Researcher: The surface this antibody Fv is to cover is a patch of helices and adjoining loops, with both aromatic and charged side chains, on stage III sporulation protein AB from Bacillota.

The target sequence is: MLRVAGACLILSASSLLGVQKSRQFTKRIEQLQELQRIVLLIQGEILYKNAALPEALRSSAGKVKVPFDSFLRQTAGRADAFDGVRFSDLFETEIKEQLKGTALTKEDKEEFARFGESLGYLDVEMQKNAMKLYLKELEQKIEYLQKEIPQKRKLYQSLGVMGGIFLLILLWQ

The starting Fv is: VH: QVQLQQWGAGLLKPSETLSLTCAVYGGSLRGYFLSWIRQPPGKGLEWIGEINHKGKTNYNPSLKSRVTMSVDTSKNQFSLKVSSVTAADTAVYFCARREQFDVSGIVWGKGTTVTVSS VL: QSVLTQPPSASGTPGQRVSISCSGSSSNIGRSFVWWYQQLPGTAPKLLIFGNSYRPSGVPDRFSGSKSGTSASLAISGLRSEDEADYYCAARDRTKKIWVFGTGTKVTVL

Numbering runs sequentially along each chain, with no antibody scheme. Where do the effects come from?

Modeller: Each comes from comparing modelled interfaces, so structures and outcomes alike are computed, not measured. Every variant is built on and judged against the parent sequence, the best design so far.

Researcher: What does heavy F33D do in CDR-H1?

Modeller: Predicted affinity falls. An aromatic ring gives way to a small acid, but neither design has a reliable placement on the target, so contacts cannot say why.

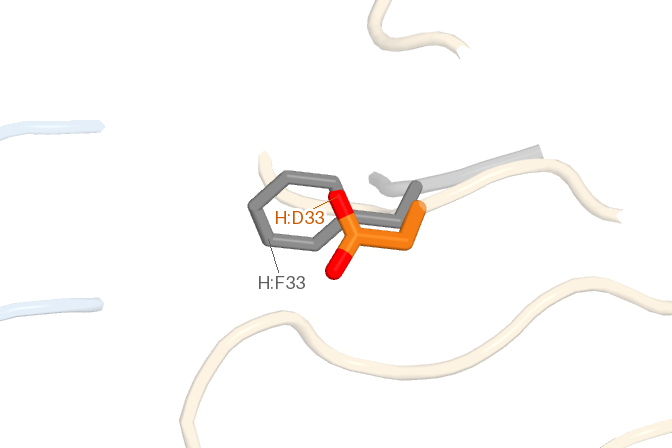
Heavy F33D, with the old binder laid onto the new pose, the old side chain gray and the new one orange; target residues, elsewhere blue, are too distant to draw. These views use one predicted model apiece and draw its polar contacts as dashes; the text goes by what most predictions agree on, which may be fewer bonds.

Researcher: And heavy H53M, in CDR-H2?

Modeller: It also lowers predicted affinity. With flexible methionine replacing the polar ring, the placement remains too uncertain to interpret.

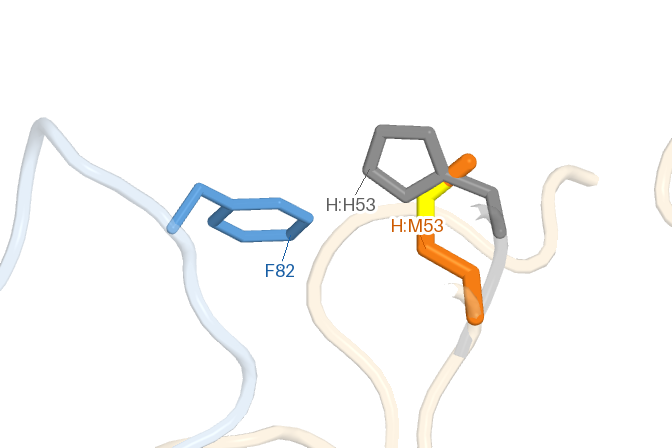
Heavy H53M, shown with target F82.

Researcher: What about heavy R98E in CDR-H3 together with light W99D in CDR-L3?

Modeller: Predicted affinity rises sharply, and both swaps enter the parent sequence. A credible pose now emerges, in which heavy E98 forms a salt bridge with target R86 and light D99 just grazes it. Replacing a positive charge with a negative one plausibly suits that arginine, though neither swap can be credited alone.

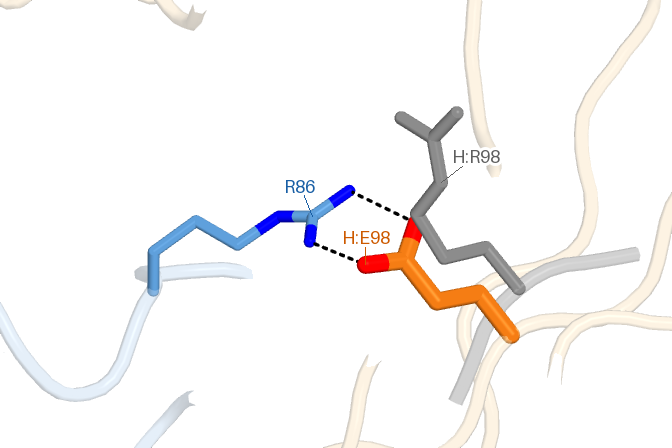
Heavy R98E, shown with target R86.

Researcher: How does heavy G31N fare in CDR-H1?

Modeller: Predicted affinity holds about level, so glycine stays. Asparagine rests against target F82, which glycine only brushes, but the added contact brings no clear benefit.

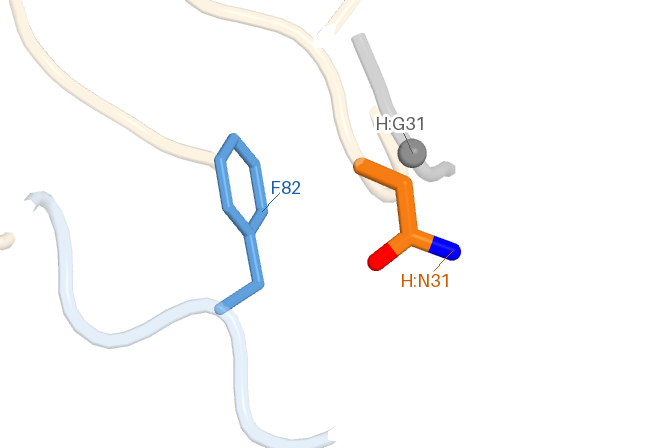
Heavy G31N, shown with target F82.

Researcher: What happens with light R92W in CDR-L3?

Modeller: The variant loses predicted affinity. The original arginine lies against target R86 despite their like charges. Tryptophan keeps that packing, removes the apparent repulsion and hydrogen-bonds to target D89, so the contacts do not explain the loss.

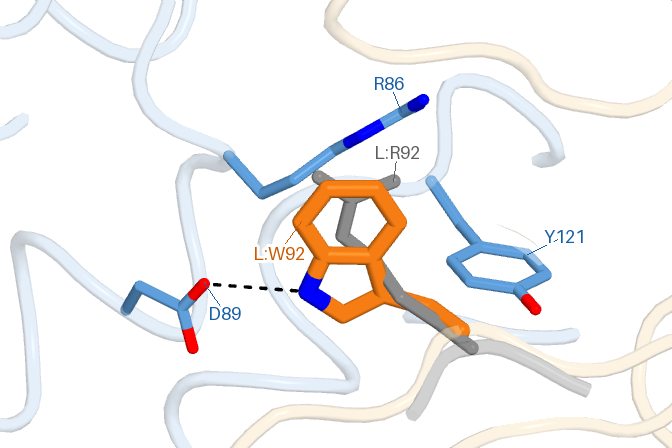
Light R92W, shown with target R86, D89 and Y121.

Researcher: And heavy N52V, in CDR-H2?

Modeller: Predicted affinity rises, and valine is carried forward. Asparagine packs against target F82 and hydrogen-bonds to its backbone; valine gives up that bond but covers both F82 and G84 of the target. Elsewhere, heavy F101 gains contact with target G120, while heavy H53 eases off target F82. A nonpolar side chain may fit this loop better.

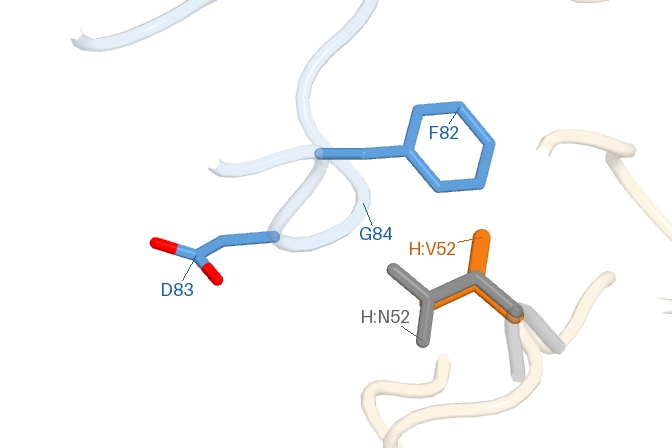
Heavy N52V, shown with target F82, D83 and G84.

Researcher: Suppose heavy H53L is combined with light R92W?

Modeller: The pair lowers predicted affinity. Leucine loses histidine's faint touch on target F82 and finds no stable partner. Tryptophan again replaces arginine against target R86 and bonds to target D89. It was unfavorable alone in an earlier parent sequence, so leucine's share is unclear.

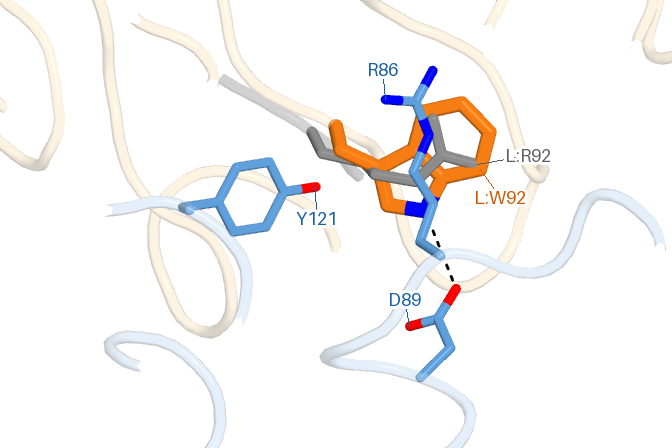
Light R92W, shown with target R86, D89 and Y121.

Researcher: What does heavy V52I do?

Modeller: Little changes in predicted affinity, and valine stays. Isoleucine adds target D83 to the contacts with F82 and G84, and heavy K56 gains a hydrogen bond to that aspartate's backbone. The extra carbon seems to be merely tolerated.

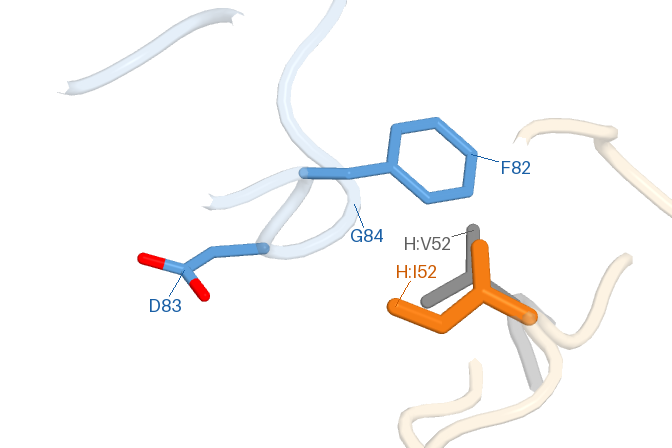
Heavy V52I, shown with target F82, D83 and G84.

Researcher: And light Y54N, in CDR-L2?

Modeller: Predicted affinity is about the same, so the swap is not kept. Both side chains sit against target M126, suggesting that this contact needs no ring.

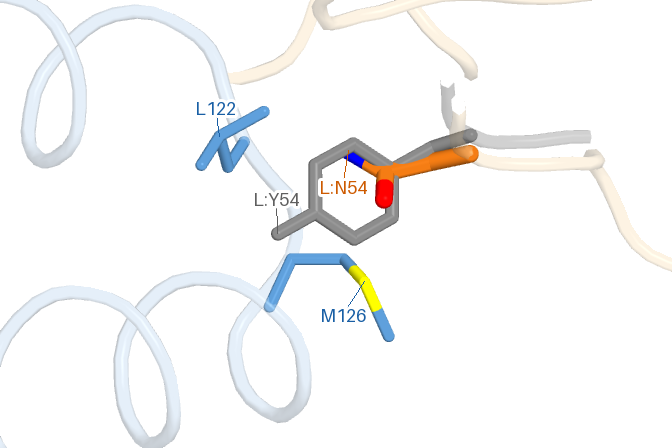
Light Y54N, shown with target L122 and M126.

Researcher: How about heavy F33S with light R31T, in CDR-L1?

Modeller: Here predicted affinity falls. Heavy F33 lies against target F82, G84 and R86, whereas serine only skims the last two. Light R31 loses its salt bridge to target E92, and threonine scarcely reaches target R114 and E117. Other contacts shift too: heavy V52 leaves target F82, and hydrogen bonds to the nearby target backbone rearrange. Either swap could be responsible.

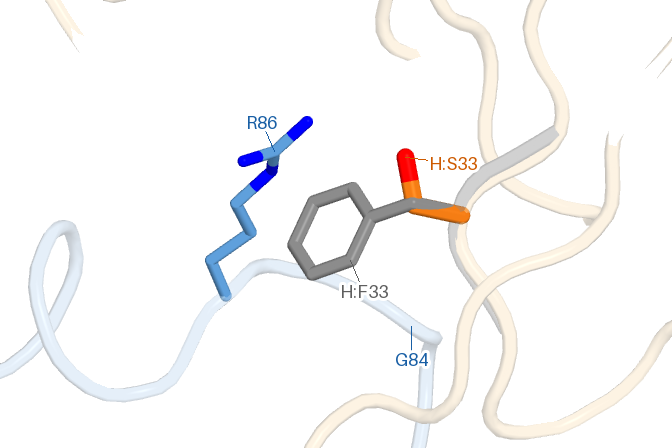
Heavy F33S, with the old binder laid onto the new pose, shown with target G84 and R86.

Researcher: What comes of heavy V103Y, in CDR-H3?

Modeller: There is no clear change in predicted affinity, and the parent sequence stands. Tyrosine meets target Y121 as valine does, with no evident gain from the larger ring.

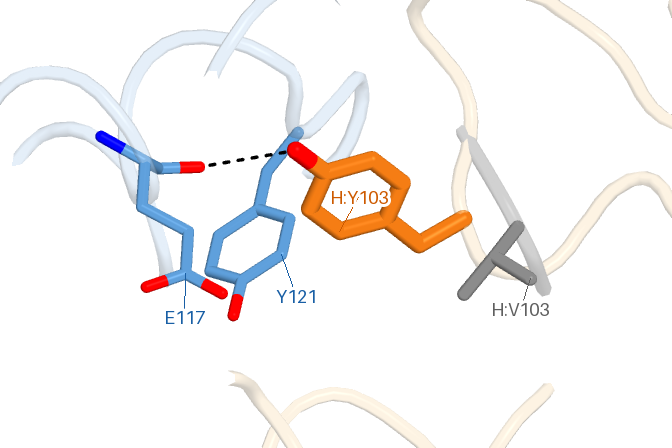
Heavy V103Y, shown with target E117 and Y121.

Researcher: And light F33P, in CDR-L1?

Modeller: Predicted affinity hardly moves, so phenylalanine remains. Proline still contacts target E117 and Y121 but loses the packing against target S118 and a backbone hydrogen bond to E117. Those appear dispensable here.

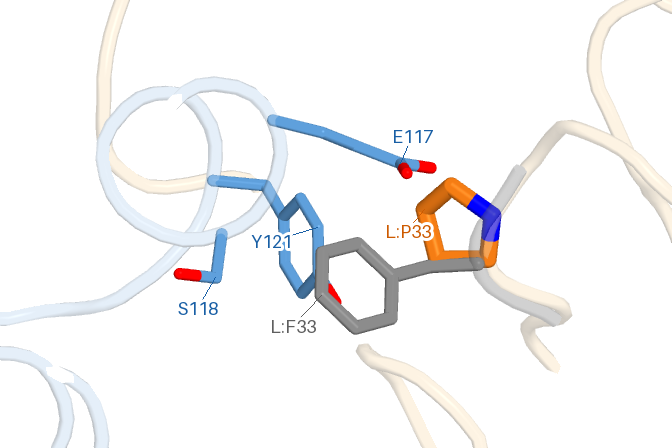
Light F33P, shown with target E117, S118 and Y121.

Researcher: What does heavy G31N do on the current parent sequence?

Modeller: This time predicted affinity rises, and the swap is kept. Asparagine again turns a glancing contact with target F82 into packing, and heavy D102 now meets target D123. Only heavy N52V separates this background from the earlier one, so the benefit may depend on how valine seats the same target loop.

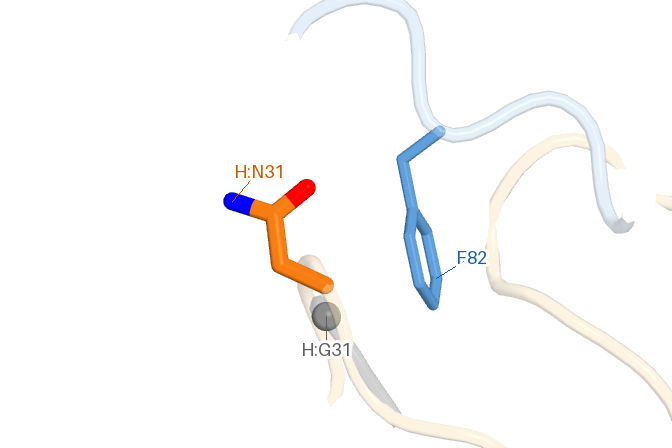
Heavy G31N, shown with target F82.

Researcher: What about heavy F33G with heavy D102E, in CDR-H3?

Modeller: Predicted affinity falls steeply. The parent's contacts, heavy F33 with target F82, G84 and R86 and heavy D102 with target D123, give way to a complex with no dependable pose. Losing the ring is a plausible cause, but the longer acid may contribute.

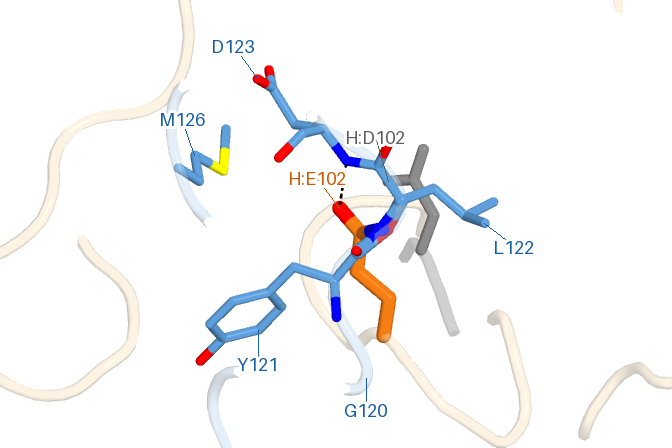
Heavy D102E, shown with target G120, Y121, L122, D123 and M126.

Researcher: And heavy V103P?

Modeller: It leaves predicted affinity essentially unchanged and is not adopted. Proline keeps valine's contact with target Y121, while light F50 loses its contact with target L122.

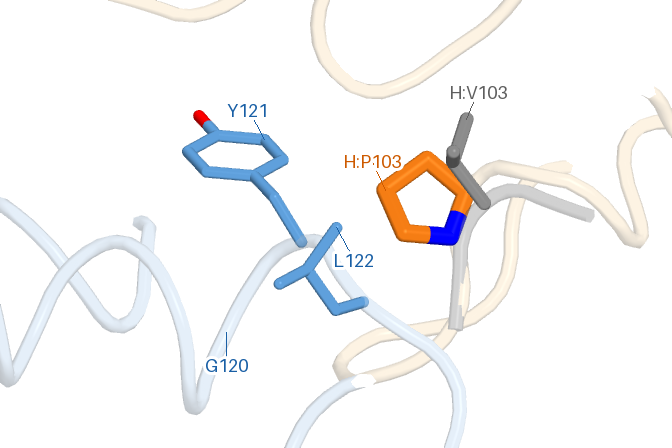
Heavy V103P, shown with target G120, Y121 and L122.

Researcher: What if heavy Y32H, in CDR-H1, accompanies heavy V103P?

Modeller: Again predicted affinity stays about level, and neither is kept. Histidine, like tyrosine, only brushes target F82, and proline still meets target Y121. Nearby gains and losses may cancel: heavy F101 gains a backbone hydrogen bond with target L122, for example, while light F33 loses its bond to target E117.

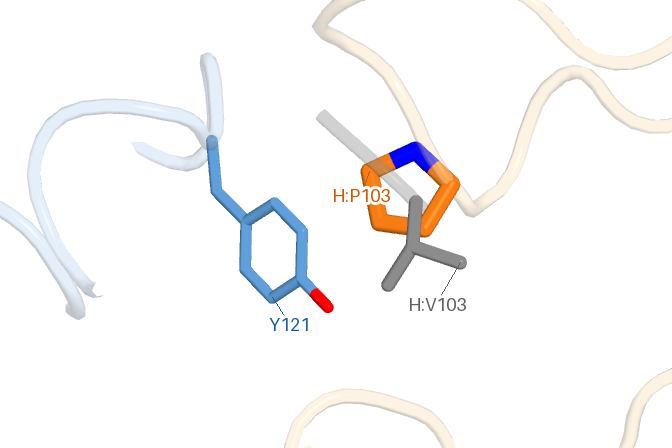
Heavy V103P, shown with target Y121.

Researcher: Which design is best overall?

Modeller: The one carrying heavy G31N, N52V and R98E with light W99D. Its predicted affinity is far above the start's, though confidence in the modelled interface is only moderate.

Its sequence is: VH: QVQLQQWGAGLLKPSETLSLTCAVYGGSLRNYFLSWIRQPPGKGLEWIGEIVHKGKTNYNPSLKSRVTMSVDTSKNQFSLKVSSVTAADTAVYFCAREEQFDVSGIVWGKGTTVTVSS VL: QSVLTQPPSASGTPGQRVSISCSGSSSNIGRSFVWWYQQLPGTAPKLLIFGNSYRPSGVPDRFSGSKSGTSASLAISGLRSEDEADYYCAARDRTKKIDVFGTGTKVTVL

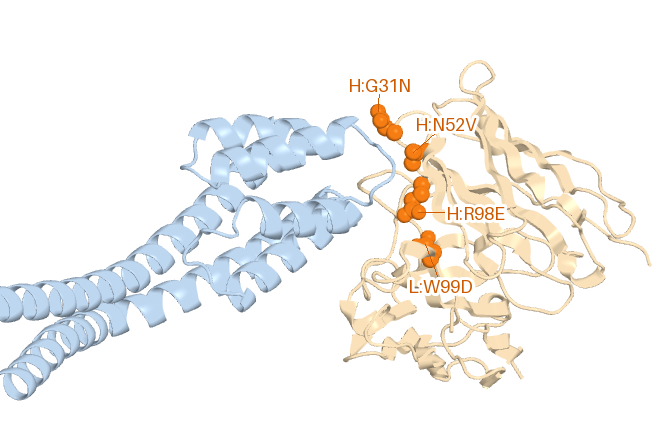
The whole final complex, with the target pale blue, the binder pale orange and side chains that differ from the start as orange spheres.

Researcher: So what does this target want from a binder?

Modeller: The predictions favor acids beside target R86, supplied by heavy E50 and E98, and bases facing target D89 and E92, supplied by light R31, R94 and K97. Around target F82 and G84 they favor close packing: an aromatic ring at heavy 33, valine or isoleucine at heavy 52 and, with that valine present, asparagine at heavy 31.

Heavy F101 covers target L53, P54, F87 and G120, though no swap tests it. Around target Y121 and M126, heavy 103, light 33 and light 54 accept other side chains without clear gain.

The predictions argue against shrinking heavy F33, making heavy H53 aliphatic or putting tryptophan at light 92. Every variant with such a swap loses predicted affinity, although several also carry a second swap.